# Fitting a nanobody to a helical face of a Thermocrinis protein

How does a binder cover a surface that is both oily and charged? That was the problem posed by a helical site on the DUF1641 domain-containing protein from Thermocrinis, where hydrophobic side chains lay among amides and charged groups. Burying hydrocarbon is generally favorable, but stripping water from a polar group is costly unless a new partner takes its place.

The target sequence was: MTREYEFGLNLLNKIHEELEALSKVEDRKLAKELTQAVINPIIASAYQIKVGEGPHKDKLLGILFPLIRELRELQDLEKVRALAFELLQTLDGAKEEVSLKEEEKS

The starting nanobody (VHH) was: EVQLVESGGGLVKPGGSLRLSCAASGFTFSDYDMFWFRQAPGKEREFVSAISSAGGIDYADSVKGRFTISRDNAKNSLYLQMNSLRAEDTAVYYCVTDELNADSLVFYWGQGTLVTVSS

The predicted pose of the binder on its target:
Amino acid sequence: MTREYEFGLNLLNKIHEELEALSKVEDRKLAKELTQAVINPIIASAYQIKVGEGPHKDKLLGILFPLIRELRELQDLEKVRALAFELLQTLDGAKEEVSLKEEEKS
Amino acid sequence: EVQLVESGGGLVKPGGSLRLSCAASGFTFSDYDMFWFRQAPGKEREFVSAISSAGGIDYADSVKGRFTISRDNAKNSLYLQMNSLRAEDTAVYYCVTDELNADSLVFYWGQGTLVTVSS
């Protein structure tokens, strides 16, 4: 796991609550407000993860880039919800692997 | 043709300030999200700051409170005001945007401008 990858994960972790809200959003005005709050960290994290190395990298990128596209258009809220939910689950898996590696070091 | 040209880099002492500029052409600047990335010698490129087409702003933790991103859509220009500079801020700074309609990950990068923070 590289520093670039870890930095990307940290950007996403800071918006965890917004991602949870996106995974459940039904109101388009709220979806627009959430998007304005999260779109930049999501793009920056995708780029950091792409140039780095770490657990679930390909899966994260396979979610992040479609999510960016859907957030820019905000036409299909069901797809936004599904992608945000899948991102949260993948992030939980990646964080658990990082924690296990840190425990092995001690 | 997308062109991004950075300027304003130079040598500065710790605690000093610099203002970077990026002149953009070849696209509708106001529609694009813009980014600053940097690459320190011997290191990978890292995110510094972002400003969206709607004006949303983000910073890497290492620069928050010291750097300010802004844009002037009338001048097709992106700026980074860097205050309280430290030796670890020494890097080539890149102006970056992404292709809005591409199905692939296509980022456009400027040539970079060198910032050296040294006594």

All structures and binding effects described here were computed, and none was measured. Residues are numbered sequentially along each chain, without an antibody numbering scheme. Each trial compared one nanobody substitution with the reference, meaning the best design up to that point.

## Trial 1: Ala50Gln

Ala50Gln, in CDR2, made predicted binding weaker, so the starting design remained the reference. A methyl group gave way to a longer, polar side chain. Neither version could be placed reliably on the target, which left no contacts to explain the difference.

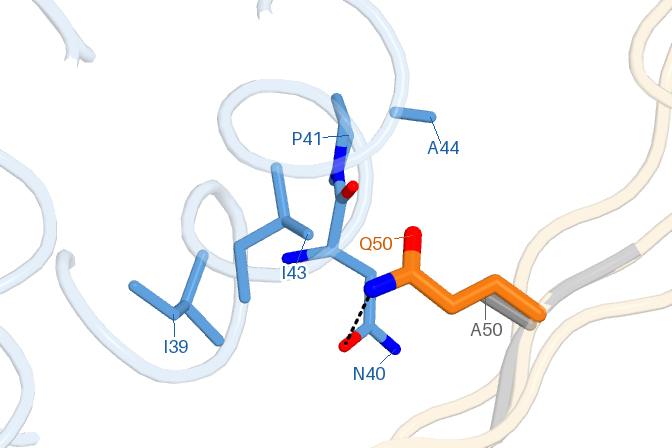
Ala50Gln is shown near target Asn40, Ile43 and Ala44, with the old side chain in gray, the new one in orange and target residues in blue. The close-ups each come from a single predicted structure, whose polar contacts are dashed; the text goes by what most predictions agree on, which may be fewer bonds.

## Trial 2: Asn101Thr

With Asn101Thr, in CDR3, the modelled interaction got much stronger, and this variant became the reference. The previously uncertain complex now had a defined arrangement, in which the backbone of binder Thr101 hydrogen-bonded to target Arg69. Because that bond used the main chain, threonine may have helped indirectly, its compact, branched side chain favoring a suitable loop shape.

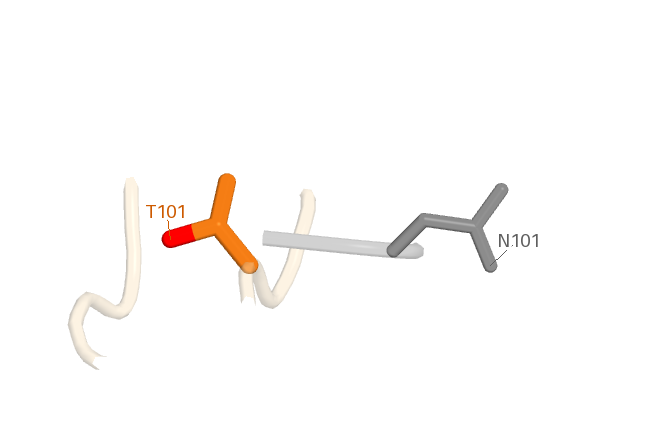
Asn101Thr is shown with the old binder laid onto the new pose and no target residue close enough to draw.

## Trial 3: Leu105Glu

Leu105Glu, also in CDR3, was predicted to destabilize the complex greatly. The binder's leucine had rested against target Phe65 while its backbone hydrogen-bonded to target Lys50. With glutamate, no dependable binding geometry emerged. A carboxylate was probably a poor replacement for hydrocarbon beside an aromatic ring.

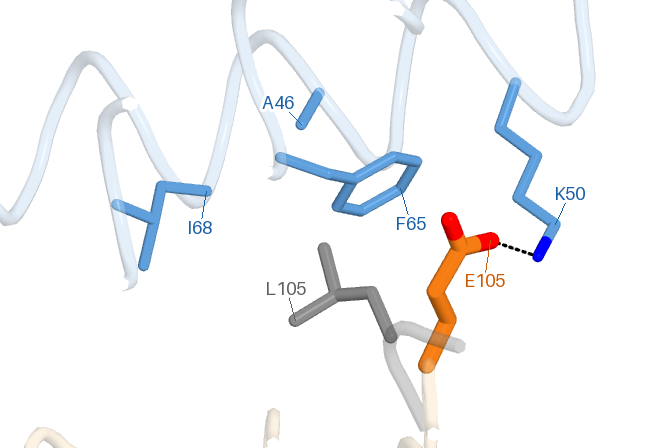
Leu105Glu is shown with target Ala46, Lys50, Phe65 and Ile68.

## Trial 4: Leu100Ile

The CDR3 substitution Leu100Ile was inferior by the score, and leucine stayed. Both isomers lay against target Ile68 and Arg69, so the contacts alone did not explain the result. Moving the branch closer to the backbone may have subtly worsened the fit.

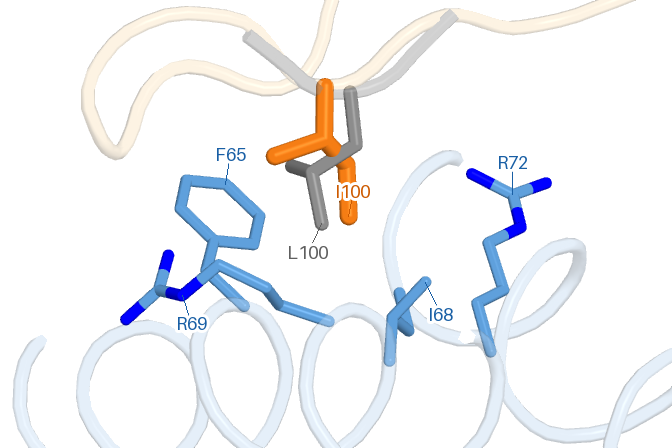
Leu100Ile appears beside target Phe65, Ile68, Arg69 and Arg72.

## Trial 5: Gly56Ser

Predicted binding was stronger with Gly56Ser, in CDR2, which joined Thr101 in the reference. Glycine had offered a backbone hydrogen bond to target Asn40. Serine preserved it, settled against target Gln36 and added a hydrogen bond to that residue's backbone. Binder Ala54 lost its own contact with Gln36, but the new polar attachment apparently outweighed that loss.

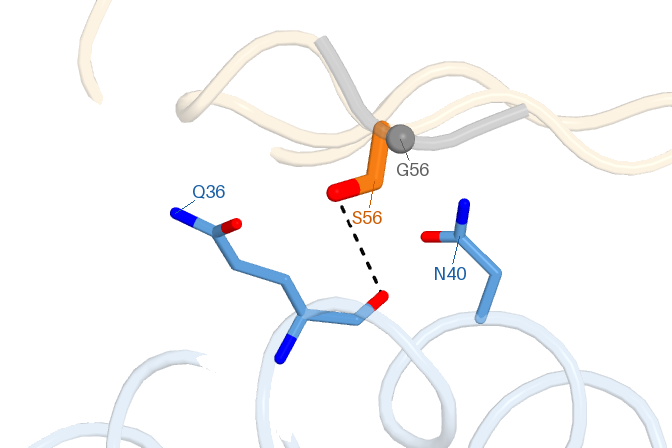
Gly56Ser is drawn with target Gln36 and Asn40.

## Trial 6: Ser52Thr

Ser52Thr, in CDR2, made the modelled interaction much weaker and was dropped. Serine and threonine each only grazed target Ile39 and Asn40, so the contacts gave no clear reason for so large an effect. One possibility was that the loop had no room for an extra methyl group.

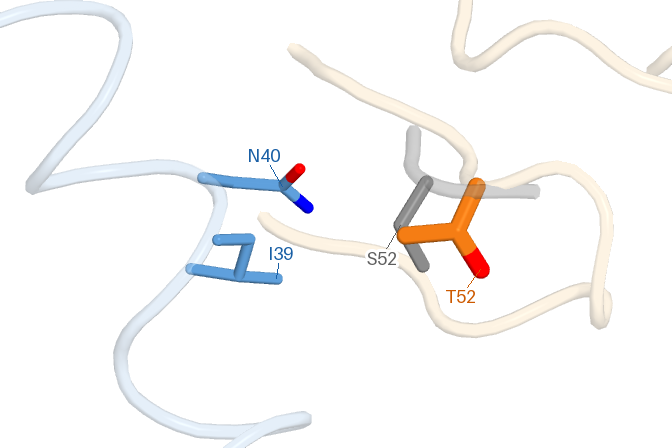
Ser52Thr is shown next to target Ile39 and Asn40.

## Trial 7: Asp58Leu

Asp58Leu, further along CDR2, was far inferior by the score. Leucine retained the aspartate's packing against target Asn40 and Pro41 but could not reproduce its hydrogen bond to Asn40. Elsewhere, binder Glu44, Glu46 and Asp98 lost their contacts with target Arg3, Phe7 and Ile43, respectively. These scattered losses suggested that the hydrogen bond had helped to position the whole nanobody.

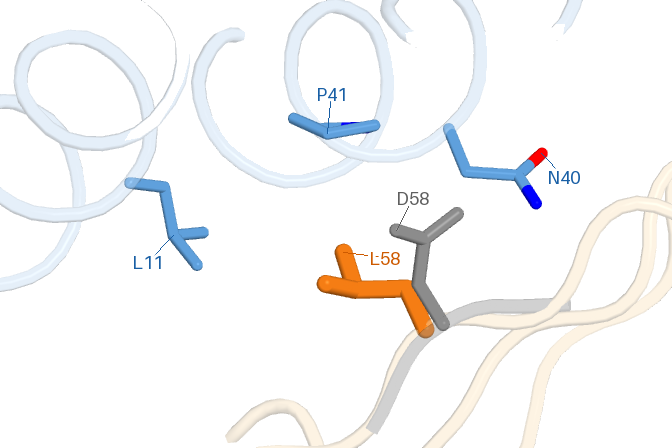
Asp58Leu appears with target Leu11, Asn40 and Pro41.

## Trial 8: Leu100Ile

Leu100Ile, now made in the reference carrying Ser56, gave weaker predicted binding. Where leucine had touched target Ile68 and Arg69, isoleucine touched Phe65 and Ile68. The backbone hydrogen bond from binder Ala102 to target Arg69 disappeared, and binder Lys43 came near the similarly charged target Arg3. The contact changes differed between the two isoleucine trials, but both results were consistent with a preference for leucine's shape.

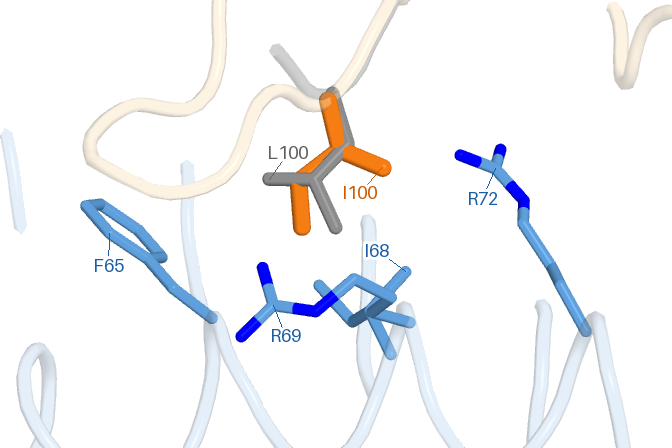
Leu100Ile is drawn among target Phe65, Ile68, Arg69 and Arg72.

## Trial 9: Thr101Trp

The modelled interaction got far weaker with Thr101Trp in CDR3. Threonine's backbone had bonded to target Arg69, whereas the tryptophan variant had no trustworthy placement at all. Asparagine here had also left the complex uncertain, so the loop may have depended on threonine's particular size and branching.

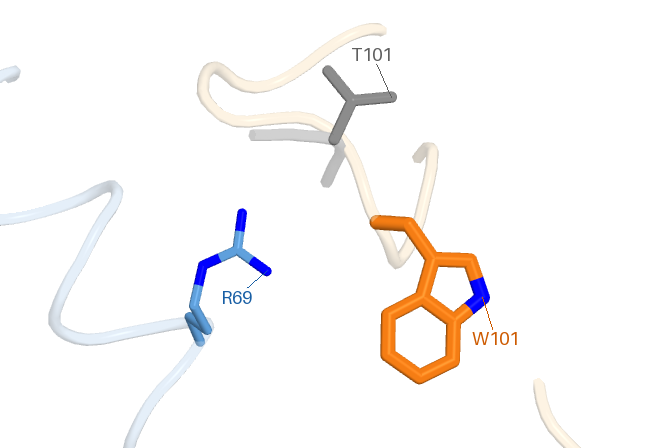
Thr101Trp is shown near target Arg69, with the variant laid onto the earlier design's pose.

## Trial 10: Asp98Gln

Asp98Gln, in CDR3, was predicted to destabilize the complex severely. Glutamine still lay against target Ile43, but the aspartate's salt bridge to target Arg72 was gone. A neutral amide can form hydrogen bonds but cannot balance an arginine's charge, which was the likeliest source of the penalty.

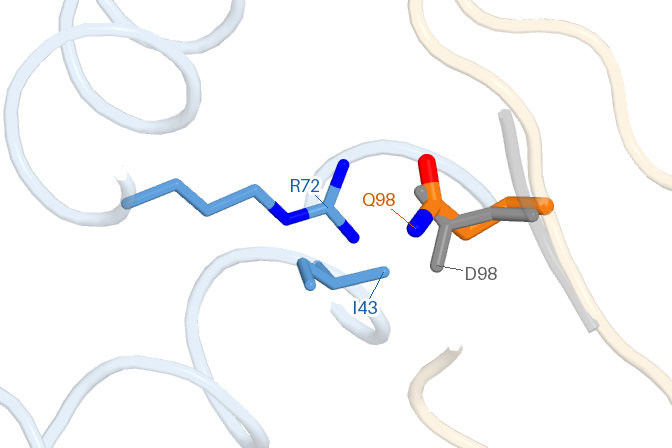
Asp98Gln appears beside target Ile43 and Arg72.

## Trial 11: Ser52Ile

With Ser52Ile in CDR2, predicted binding was much weaker. Serine had made only glancing contact with target Ile39 and Asn40, yet the isoleucine variant could not be positioned with confidence. Like threonine, isoleucine is larger than serine and branches beside the backbone, which again suggested a limit on space or loop shape.

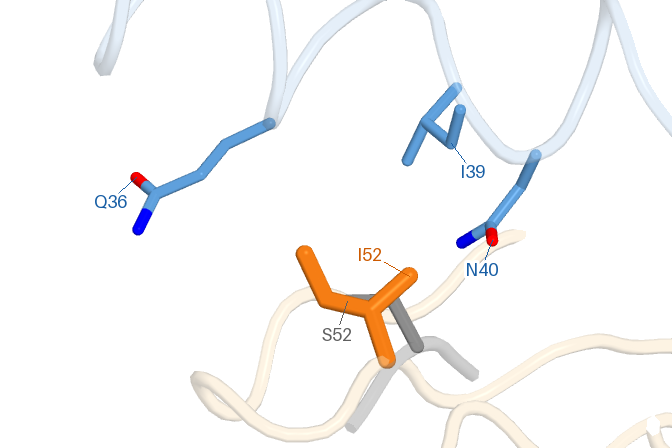
Ser52Ile is drawn with target Gln36, Ile39 and Asn40.

## Trial 12: Leu100Trp

Leu100Trp, in CDR3, proved far inferior by the score. Tryptophan stayed against target Arg69 but exchanged target Ile68 for Phe65. Binder Phe47 gained a backbone hydrogen bond to target Gln48, and binder Ala54 and Leu105 reached target Gln36 and Ile68, respectively.

In return, binder Thr101 lost its backbone bond to target Arg69, while binder Glu44 and Ser56 lost their packing with target Arg3 and Gln36. The bulky ring seemed to have shifted the interface, and the new contacts did not make up for the old ones.

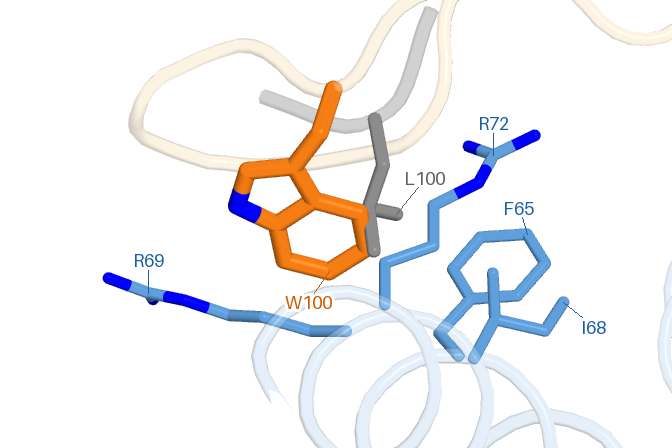
Leu100Trp is shown among target Phe65, Ile68, Arg69 and Arg72.

## Trial 13: Ser104Asp

Ser104Asp, in CDR3, was predicted to stabilize the complex and was carried into the reference. Serine had had no persistent partner on the target, whereas aspartate formed a salt bridge with target Lys50. The neighboring binder Leu105 also gained contact with target Ala46. The benefit plausibly came from pairing a nearby charge without giving up an existing interaction.

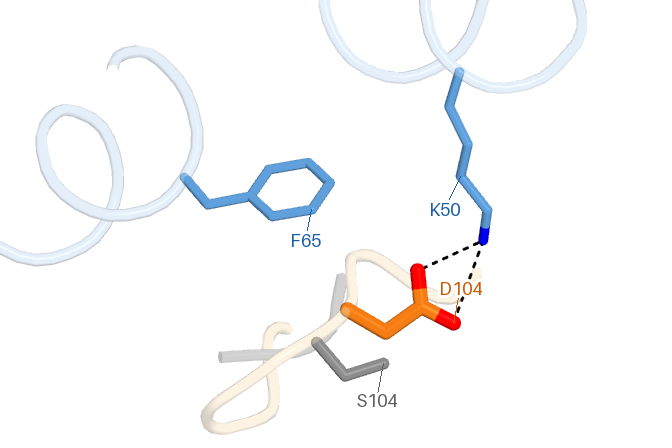
Ser104Asp appears with target Lys50 and Phe65.

## Trial 14: Asp33Val

Asp33Val, in CDR1, weakened the modelled interaction and was not kept. The aspartate's salt bridge to target Arg72 was replaced by hydrophobic contact with target Ile43. Binder Phe35 also gained contact with target Ala44, while binder Asp58 lost touch with target Pro41. As at binder position 98, a negative charge facing the arginine appeared to be worth more than packing alone.

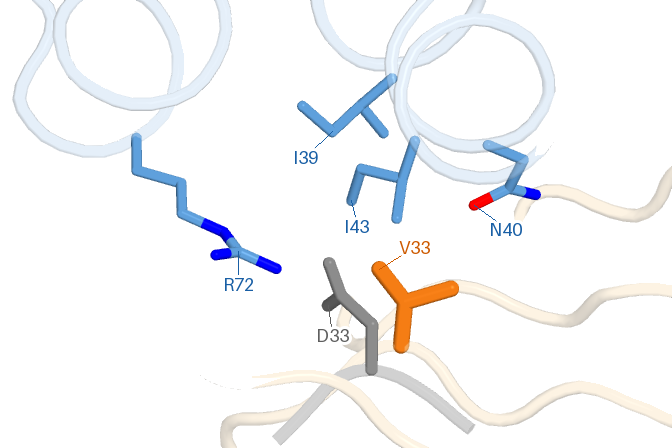
Asp33Val is drawn near target Ile39, Asn40, Ile43 and Arg72.

## Trial 15: Leu105Ser

Predicted binding was far weaker after Leu105Ser in CDR3. In the reference, leucine nestled among target Ala46, Tyr47 and Phe65, with its backbone bonded to target Lys50. The serine variant had no reliable orientation on the target. A charged and a small neutral polar replacement had now fared alike, pointing to the loss of hydrophobic bulk as a shared cause.

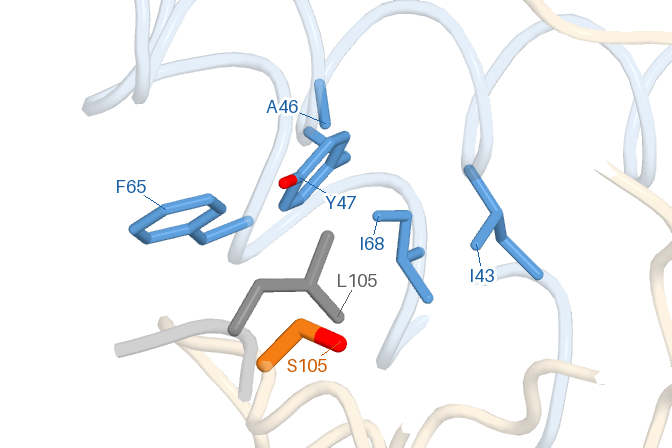
Leu105Ser is shown near target Ala46, Tyr47 and Phe65, with the variant laid onto the earlier design's pose.

## Trial 16: Ser52Thr

Ser52Thr, this time in the reference carrying Asp104, was predicted to destabilize the complex greatly. Either residue merely brushed target Ile39 and Asn40, but binder Ser56 now lost its hydrogen bond to the backbone of target Gln36. That loss hinted at a disturbed CDR2, although it had not accompanied the earlier threonine trial and so could not be the whole explanation.

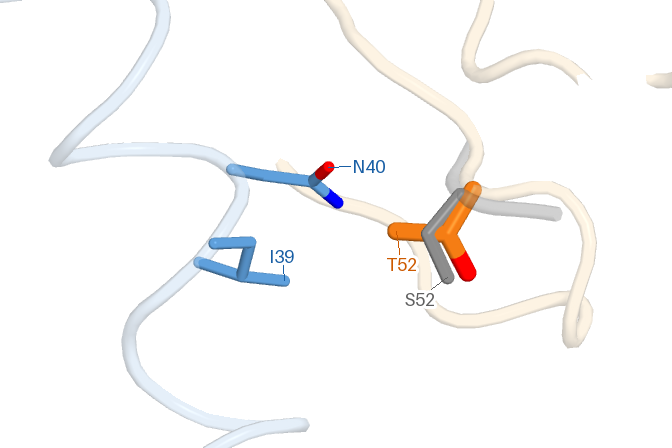
Ser52Thr appears alongside target Ile39 and Asn40.

## Asn101Thr + Gly56Ser + Ser104Asp

The best design in the series carried Asn101Thr + Gly56Ser + Ser104Asp. It was far superior to the starting nanobody by the score, and its interface was predicted with confidence.

Its sequence was: EVQLVESGGGLVKPGGSLRLSCAASGFTFSDYDMFWFRQAPGKEREFVSAISSAGSIDYADSVKGRFTISRDNAKNSLYLQMNSLRAEDTAVYYCVTDELTADDLVFYWGQGTLVTVSS

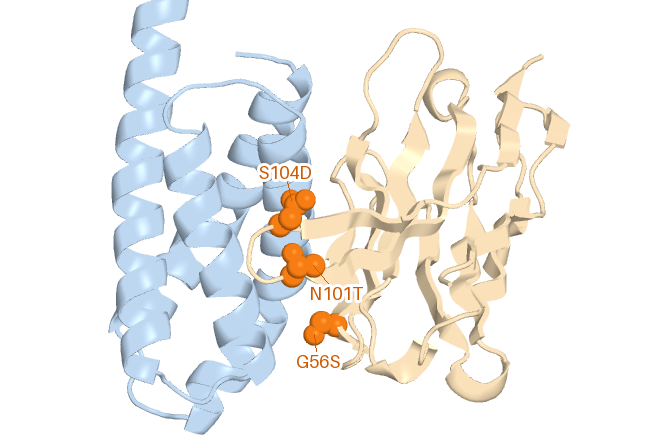
The whole final complex is shown with the target in pale blue, the binder in pale orange and the side chains that differ from the start as orange spheres.

## What this target wanted from a binder

The predictions favored acidic side chains facing the target's basic ones: binder Asp33 and Asp98 at target Arg72, and binder Asp104 at target Lys50. Alongside these they favored leucines, with binder Leu100 against target Phe65, Ile68 and Arg69, and binder Leu105 against target Ala46, Tyr47 and Phe65. Threonine was preferred at binder position 101, where the backbone bonded to target Arg69.

Around target Gln36 and Asn40, the models favored short CDR2 side chains: alanine at 50, serine at 52, and the hydrogen-bonding Ser56 and Asp58.

Other modelled contacts were never varied, so their individual importance remained unknown. Binder Phe35, Phe37, Phe47, Phe107 and Trp109 formed an aromatic surface over target Leu11, Ile43, Ala44, Tyr47 and Gln48. Binder framework residues Glu44 to Glu46 also met the target, and binder Asp61 paired with target Lys14.

The predictions argued against removing the binder's carboxylates at 33, 58 or 98, making 105 polar, reshaping Leu100, or enlarging 50, 52 or 101. Overall, they favored closely fitted hydrophobic residues and short polar or charged partners over added bulk.